# Designing a minibinder against ribosome-binding factor A

The target was ribosome-binding factor A from an Erysipelotrichia bacterium.

Target sequence: MSLKKERLQSEILRHLTLIIRDDVKDSSVGYVTVTDVILNNDSSIAKVYVTFLDKYNKDEYRLAALNKAKGLIRSKLSKKLTIRKCPEIIFVLDTSLQKANRIDEIISQLNKEEEK

Starting binder: DEYRIRRAWQRIIQLLEEIVFFLEAGDLEGARRVARELRAALRRFAREIARVVRYYGDDGDFRRAIRNENNDYQRIVRRIIRDLERLFARRARR

All structures and binding outcomes here came from computational prediction, and none was measured in an experiment.

## Along the target's C-terminal helix

Round 1 made the binder edits Leu16Ile and Asp72Asn, and predicted affinity was far lower than for the starting design. Leu16, on binder helix 1, had packed against target Ala100 and Ile103, while Asp72, on helix 3, only grazed target Lys55 and Leu97. The variant could not be placed reliably on the target, so there were no new contacts to show which edit mattered.

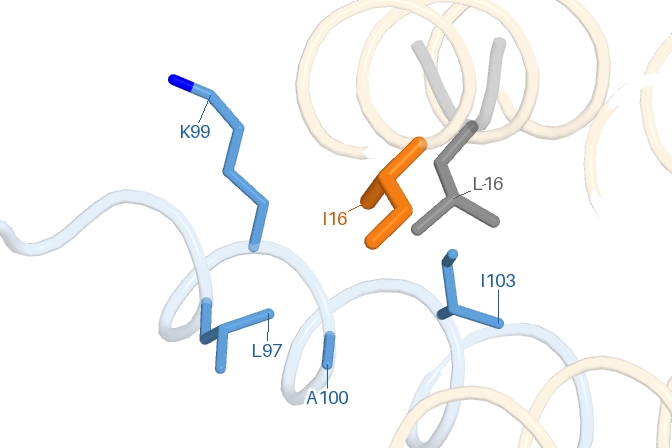
Leu16Ile beside target Leu97, Lys99, Ala100 and Ile103, with the old side chain gray, the new one orange and target residues blue. Throughout, dashed lines are the polar contacts of just the one model drawn; the text follows the consensus of the predictions, so the two can differ.

Round 2 paired Asp83Glu with Arg90Ser on helix 3, leaving predicted affinity about the same. Asp83 had sat near a like charge, target Asp104. The longer Glu83 avoided it, kept a backbone hydrogen bond with target Asn111 and added further hydrogen bonding there. Ser90, however, gave up the arginine's hydrogen bonds to Asn111 and its salt bridge to target Glu115. Gain and loss may have cancelled, and the start remained the running best.

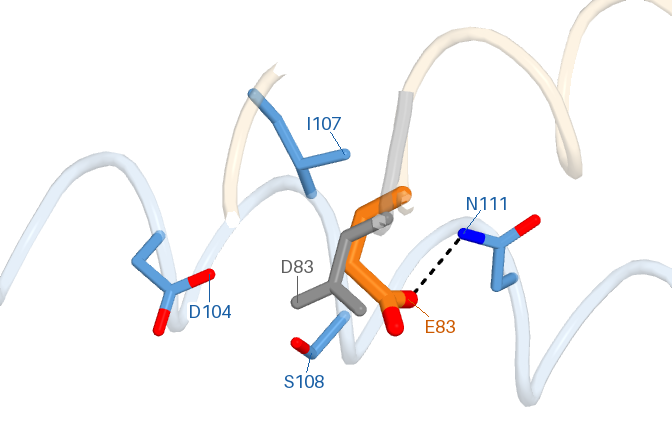
Asp83Glu with target Asp104, Ile107, Ser108 and Asn111.

In round 3, Ile13Leu and Glu69Asp made no real difference to predicted affinity and were not kept. On helix 1, Leu13 lay against target Ser96 as the isoleucine had. On helix 3, the shorter Asp69 lost the glutamate's packing on target Thr33 and Leu53, which apparently contributed little at this stage.

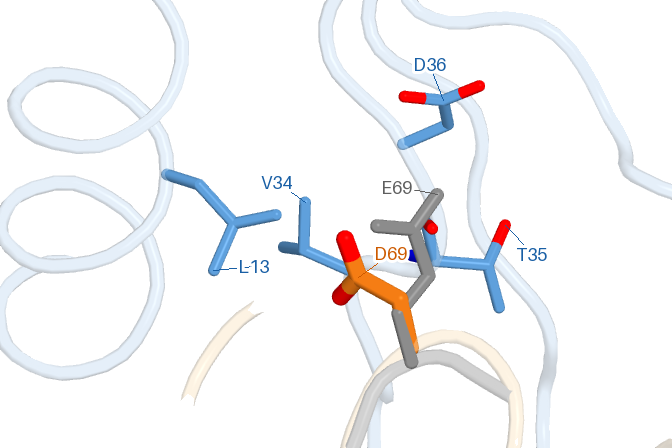
Glu69Asp near target Leu13, Val34, Thr35 and Asp36, with the old binder laid onto the new pose.

Round 4 tried Tyr3Phe and Asp72Arg, and predicted affinity again held level. In the binder's N-terminal loop, Phe3 settled against target Ser10, which the tyrosine had only brushed. Arg72 made just glancing contact with target Phe52 and Leu97, so reversing this charge found no new partner. Neither edit was retained.

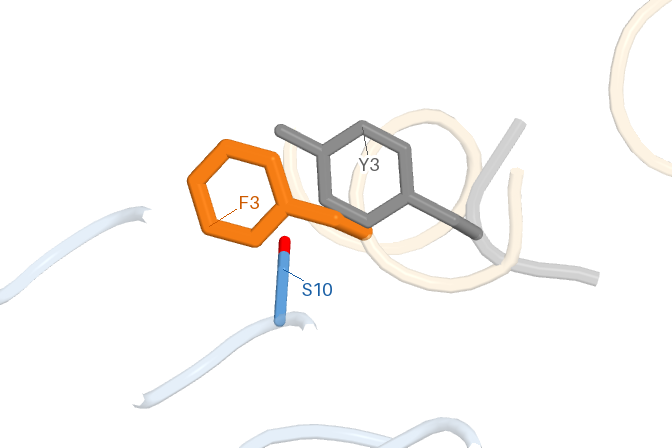
Tyr3Phe next to target Ser10.

Round 5 introduced Val52Arg and Leu87Val, and predicted affinity was higher. On helix 2, Val52 had made no lasting contact, whereas the longer arginine just reached target Thr33. On helix 3, Val87 stayed on target Asn111 but lost the leucine's packing on target Leu110 and Glu114. These local changes hardly explained the gain. More suggestive was the binder's N-terminus, where Glu2 now packed on target Ser10 and Arg4 formed a salt bridge and hydrogen bond with target Glu6. Both edits were carried forward in the new running best.

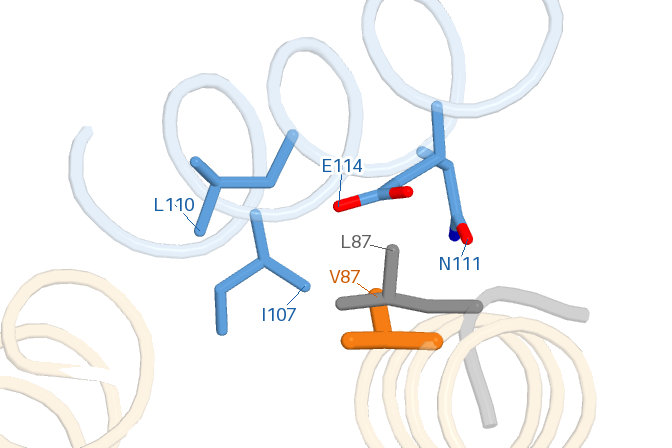
Leu87Val among target Ile107, Leu110, Asn111 and Glu114.

## Against the target's strands and loops

With Ile13Leu and Ala65Ile in round 6, predicted affinity fell far below the running best, and the pair was dropped. Binder Ile13 had packed on target Lys99 and Ala100, and Ala65, on helix 3, on target Tyr31 and Leu53. No dependable pose emerged for the variant. Since Leu13 had been tolerated in round 3, crowding by a branched side chain at 65 was a plausible cause, though the background had also changed.

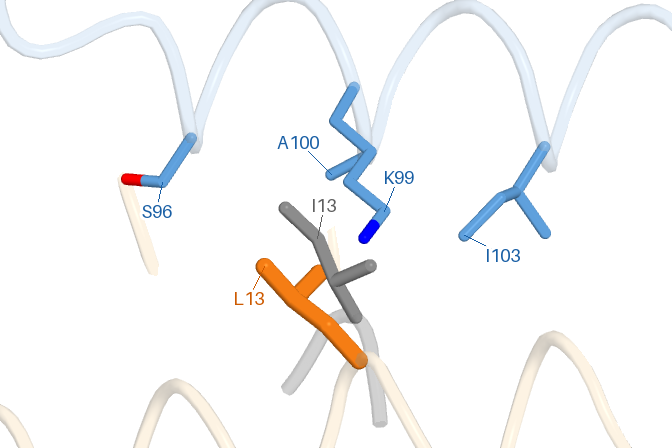
Ile13Leu with target Ser96, Lys99, Ala100 and Ile103.

Round 7 combined Ile66Glu and Glu69Arg on helix 3, giving a lower predicted affinity. Ile66 had packed on target Thr33 and Leu53, and Glu69 by now hydrogen-bonded to target Thr51 and lay against Leu53. The replacements turned to another surface, Glu66 forming a salt bridge with target Arg14 and Arg69 resting on target Leu13. Binder Phe62 also lost target Tyr31 and Leu53. The new ion pair seemed a poor trade for that largely hydrophobic patch, and the running best stood.

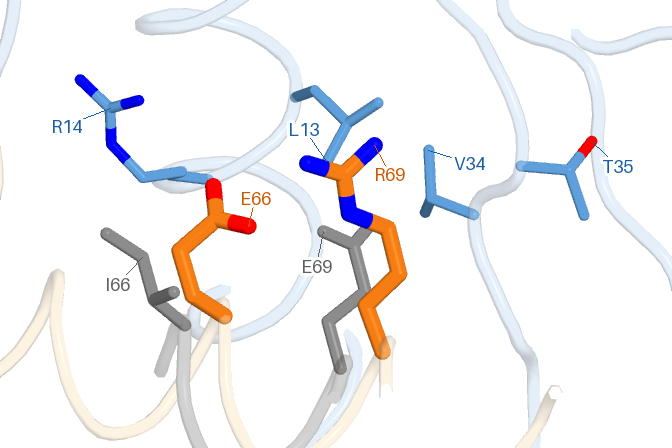
Glu69Arg and Ile66Glu near target Leu13, Arg14, Val34 and Thr35, with the old binder laid onto the new pose.

Round 8 brought Glu69Ser and Ile76Asn, for which predicted affinity was much lower. Ser69 made a backbone hydrogen bond with target Thr33 in place of the glutamate's contacts with Thr51 and Leu53. Further along helix 3, polar Asn76 only skimmed target Leu97, where the isoleucine had packed. The pose shifted, and binder Trp9 and Ile13 both lost target Ala100. Either edit could have unseated the helices, and both were discarded.

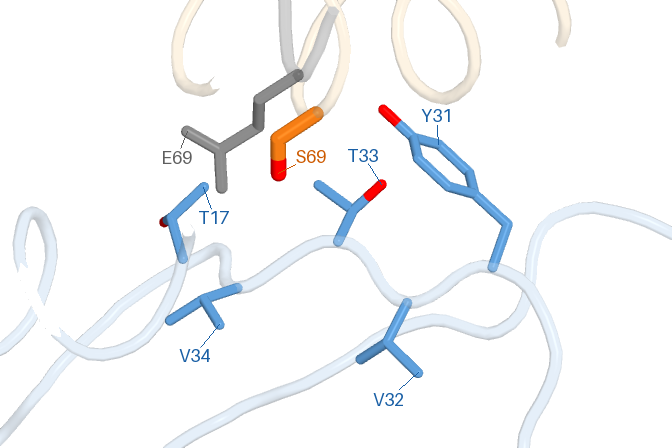
Glu69Ser near target Thr17, Tyr31, Val32, Thr33 and Val34, with the old binder laid onto the new pose.

In round 9, Arg6Tyr and Arg90Ala raised predicted affinity. Arg6, on helix 1, had formed a main-chain hydrogen bond with target Thr35, a salt bridge with target Asp36, and packing against both and against target Tyr49 and Asp94. Tyrosine gave up the salt bridge, kept the rest and also reached target Ile38, while binder Arg7 gained a backbone hydrogen bond with Asp36. Ala90 lost the salt bridge to target Glu115. An aromatic ring covering the partly hydrophobic strand surface was the likelier benefit, although it was not tested alone. This variant became the running best.

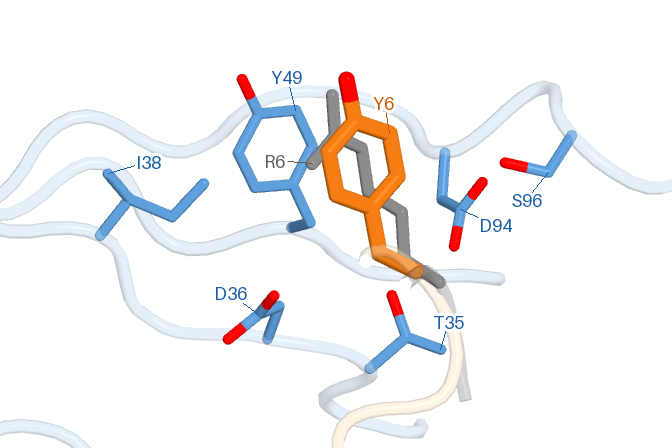
Arg6Tyr against target Thr35, Asp36, Ile38, Tyr49, Asp94 and Ser96.

## The flanks of binder helices 1 and 3

Round 10 made Leu16Ala and Glu17Leu on helix 1, with predicted affinity essentially unchanged. Ala16 still touched target Ile103 but no longer Ala100, and Leu17 lost the glutamate's salt bridge to target Lys99 without finding a steady contact. Helix 3 may have compensated, as binder Asp72, Tyr73 and Arg79 gained packing on target Leu97, Ser96 and Asp104, respectively. The edits were not adopted.

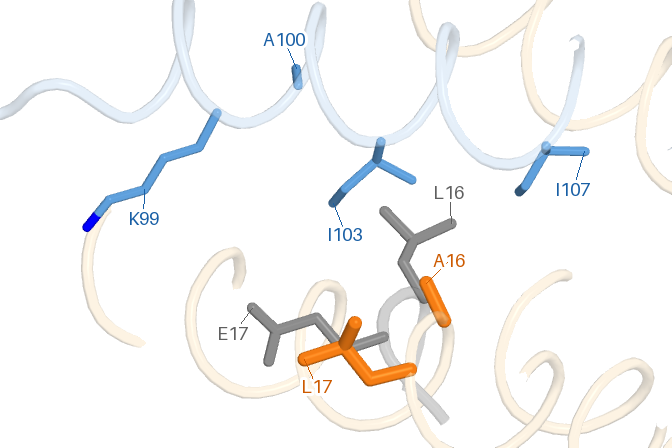
Leu16Ala and Glu17Leu facing target Lys99, Ala100, Ile103 and Ile107.

Ala65Thr and Ile66His followed in round 11, and predicted affinity dropped sharply. Binder Ala65 had packed on target Tyr31 and Leu53, with Ile66 now only lightly touching target Thr33 and Leu53. The variant had no trustworthy pose and was set aside. As in round 6, a β-branched residue had replaced the alanine, which suggested either little room there or a cost to the helix itself. His66 could also have contributed.

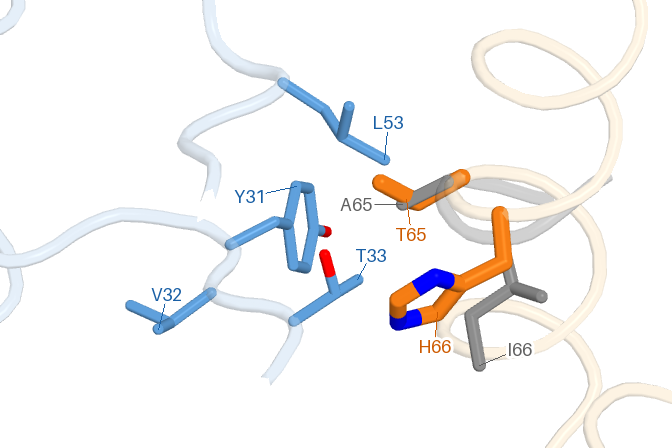
Ala65Thr and Ile66His by target Tyr31, Val32, Thr33 and Leu53, with the variant laid onto the earlier design's pose.

Round 12 tested Ile5Thr and Leu16Ile, and predicted affinity matched the running best, which stayed in place. Binder Thr5 preserved both the packing and the main-chain hydrogen bond with target Thr35, a bond that needs no particular side chain. Ile16 kept target Ile103 and lost Ala100. Isoleucine was therefore tolerable at 16, pointing to Asp72Asn, or to the different background, as the trouble in round 1.

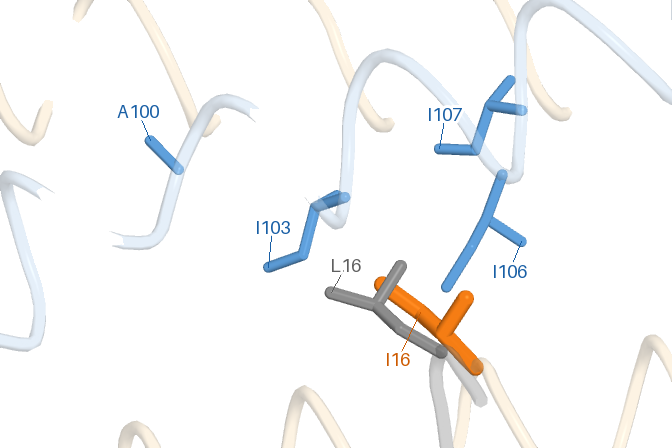
Leu16Ile with target Ala100, Ile103, Ile106 and Ile107.

For round 13, the edits were Asp61Leu and Asp83Ser, and predicted affinity was comparable. On helix 3, Leu61 packed on target Tyr31 just as the aspartate had. Ser83 removed the like-charge pairing with target Asp104 but only grazed target Ile107, which binder Leu84 stopped packing against. As in round 2, relieving that repulsion brought no net benefit, and neither edit was kept.

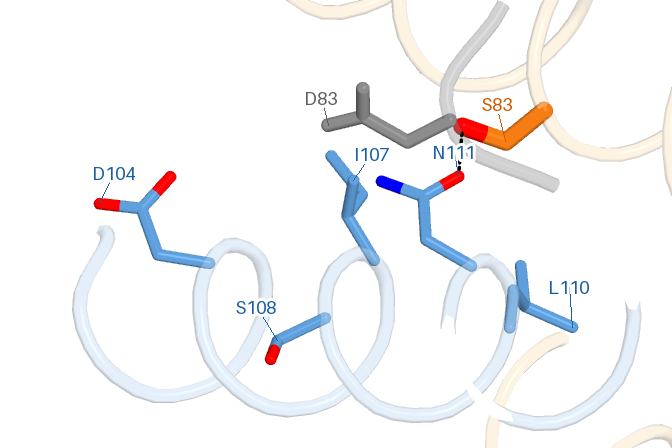
Asp83Ser near target Asp104, Ile107, Ser108, Leu110 and Asn111.

Round 14 applied Glu24Asp and Val87Ile without appreciably moving predicted affinity. On helix 1, the shorter Asp24 lost a faint contact with target Leu110. Binder Ile87 reached Leu110 as well as target Asn111, but binder Glu17 lost its salt bridge to target Lys99. The extra bulk at 87 seemed acceptable but unnecessary, and the running best was unchanged.

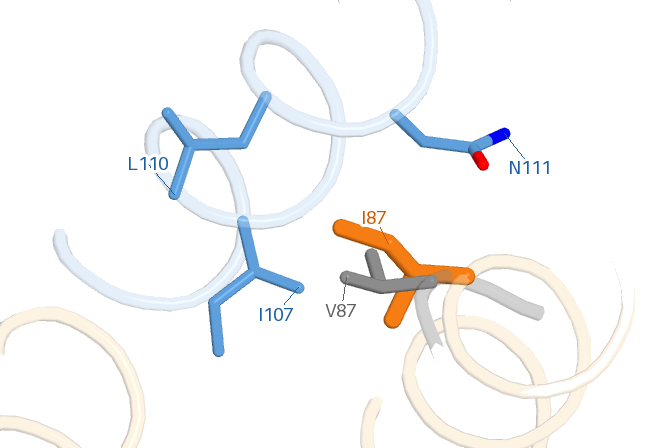
Val87Ile beside target Ile107, Leu110 and Asn111.

## The binder's N-terminal end and the neighboring helices

In round 15, Tyr6Arg and Tyr56Leu gave a far lower predicted affinity and were rejected. Binder Arg6 recovered its salt bridge to target Asp36 but lost target Ile38, and binder Arg7 lost its backbone hydrogen bond with Asp36. On helix 2, Tyr56 had packed on target Thr17 and made a backbone hydrogen bond with target Arg21, whereas leucine scarcely reached either. The result agreed with round 9 in favoring tyrosine at 6, though losing Tyr56 may have mattered as much.

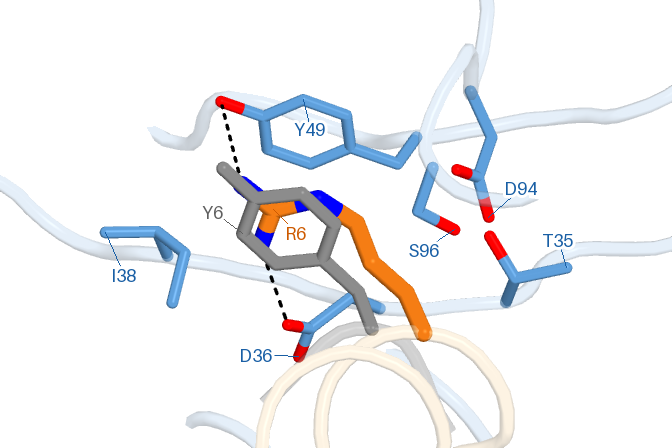
Tyr6Arg against target Thr35, Asp36, Ile38, Tyr49, Asp94 and Ser96.

Round 16 made Arg7Lys and Asp72Phe, and predicted affinity was greatly reduced. Binder Arg7 had bridged target Glu6 and Asp36, a job suited to the broad guanidinium group and harder for lysine's single amine. Binder Asp72 had only brushed target Leu97. The variant's pose was too uncertain to separate the two effects, and neither edit went forward.

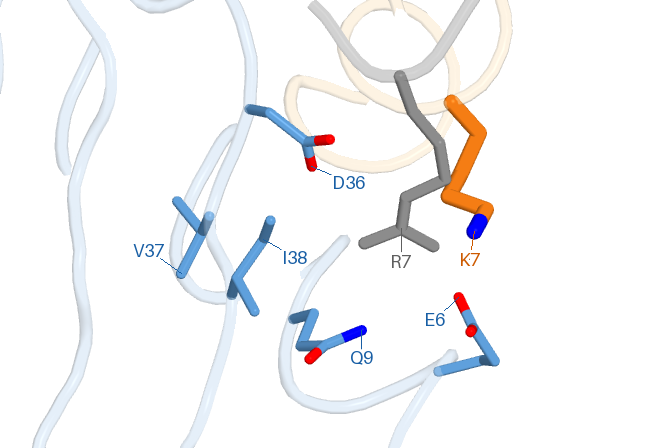
Arg7Lys near target Glu6, Gln9, Asp36, Val37 and Ile38, with the variant laid onto the earlier design's pose.

With Asp1His and Ile80Leu, round 17 produced a higher predicted affinity. Binder His1 lost the aspartate's contact with target Ser10, and Leu80 packed on target Asp104 much as isoleucine had, so the edited residues' contacts gave no explanation. Further along helix 3, however, Asp83 regained a backbone hydrogen bond with target Asn111, Arg86 formed a salt bridge with target Glu115, and Ala90 packed on target Glu114. Leucine, which favors helices more than isoleucine does, may have helped seat this stretch. Both edits entered the running best.

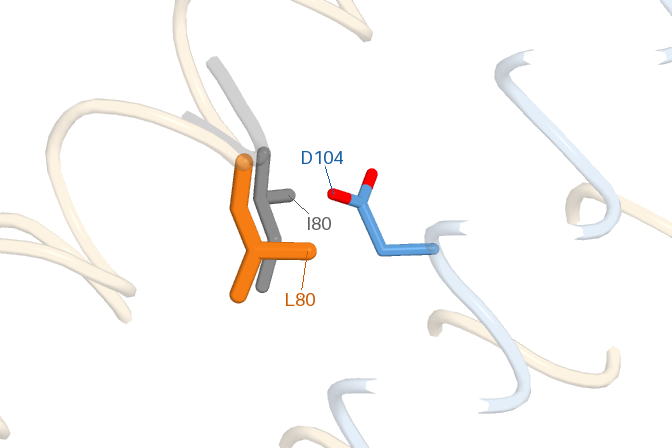
Ile80Leu next to target Asp104.

Round 18 tried Glu2Ile and Gln14Asp, and predicted affinity came out much lower. Binder Ile2 kept the glutamate's packing on target Leu13 and Arg14 and added Ser10, while binder position 14, on helix 1, had no steady contact before or after. Nearby, binder Arg4 lost its salt bridge to target Glu6 and its packing on Asp36, and Ile5 lost its packing on target Thr35. The N-terminal grip seemed to have loosened, whether directly or because aspartate is a poor helix former. The pair was abandoned.

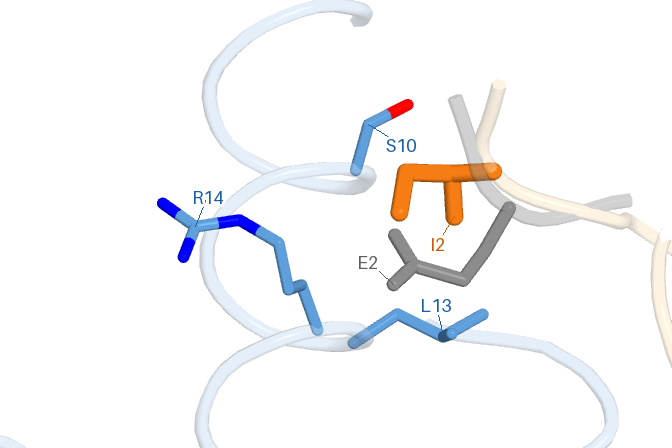
Glu2Ile with target Ser10, Leu13 and Arg14.

Round 19 combined Ile13Leu with Asp72His, and predicted affinity was far below the running best, so neither was kept. Binder Leu13 traded target Ser96 for Ala100 while staying on Lys99, and His72 merely grazed target Leu97. Binder Glu17 lost its salt bridge to Lys99, and Ile76 came off target Ala100 and Asn101. Asparagine, phenylalanine and histidine at 72 had all accompanied large losses, while arginine had not, so a charged residue may have been preferred there. The sparse contacts did not say why, and Leu13 had also featured in an earlier large loss.

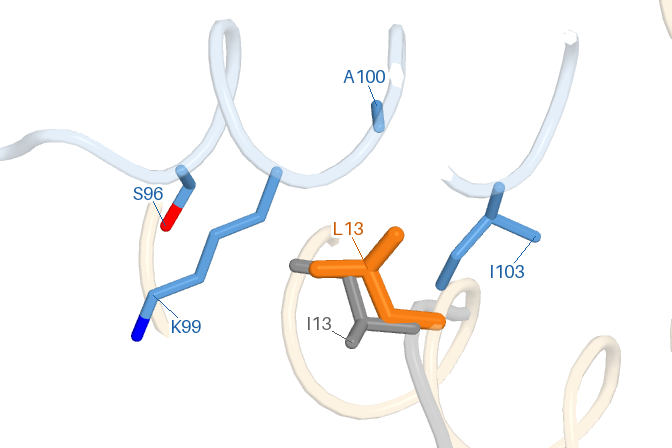
Ile13Leu facing target Ser96, Lys99, Ala100 and Ile103.

## The whole interface

The best design overall came from round 17 and carried Asp1His, Arg6Tyr, Val52Arg, Ile80Leu, Leu87Val and Arg90Ala. Its predicted affinity was far higher than that of the start, and its interface was modelled with confidence.

Final binder: HEYRIYRAWQRIIQLLEEIVFFLEAGDLEGARRVARELRAALRRFAREIARRVRYYGDDGDFRRAIRNENNDYQRIVRRLIRDLERVFAARARR

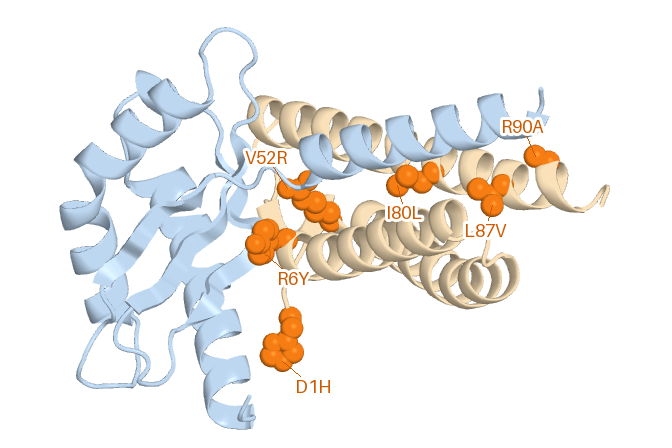
The final complex, with the target pale blue, the binder pale orange and side chains that differ from the start as orange spheres.

## What this target wants from a binder

Every edit came with a partner, so preferences at single positions remained inferences. At the target's strand edge, the predictions favored main-chain hydrogen bonds from binder positions 5 and 6 to target Thr35, with a tyrosine at 6 reaching target Ile38 and Tyr49. Arginines at binder positions 4 and 7 complemented target Glu6 and Asp36.

Along the target's C-terminal helix, the favored design laid binder Trp9, Ile13, Leu16, Val20, Leu23, Tyr73 and Ile76 over the stretch from target Ser96 to Leu110, with leucine at binder position 80. Binder Arg79, Arg86 and Arg94 paired with target Asp104, Glu115 and Glu114, respectively. Binder positions 16, 17, 83, 87 and 90 tolerated varied side chains.

Around target Tyr31, Thr33 and Leu53, the predictions favored keeping binder Phe62, a small Ala65 and a hydrophobic residue at 66. Binder Arg52 and Glu69 hydrogen-bonded to target Thr33 and Thr51, and Tyr56 lay against target Thr17 and Arg21.

The predictions argued against binder variants with branched residues at 65, polar ones at 66 or 76, arginine or serine at 69, or uncharged ones at 72, and against disturbing the N-terminal contacts or Tyr56. A new salt bridge did not pay where it came at the expense of packing.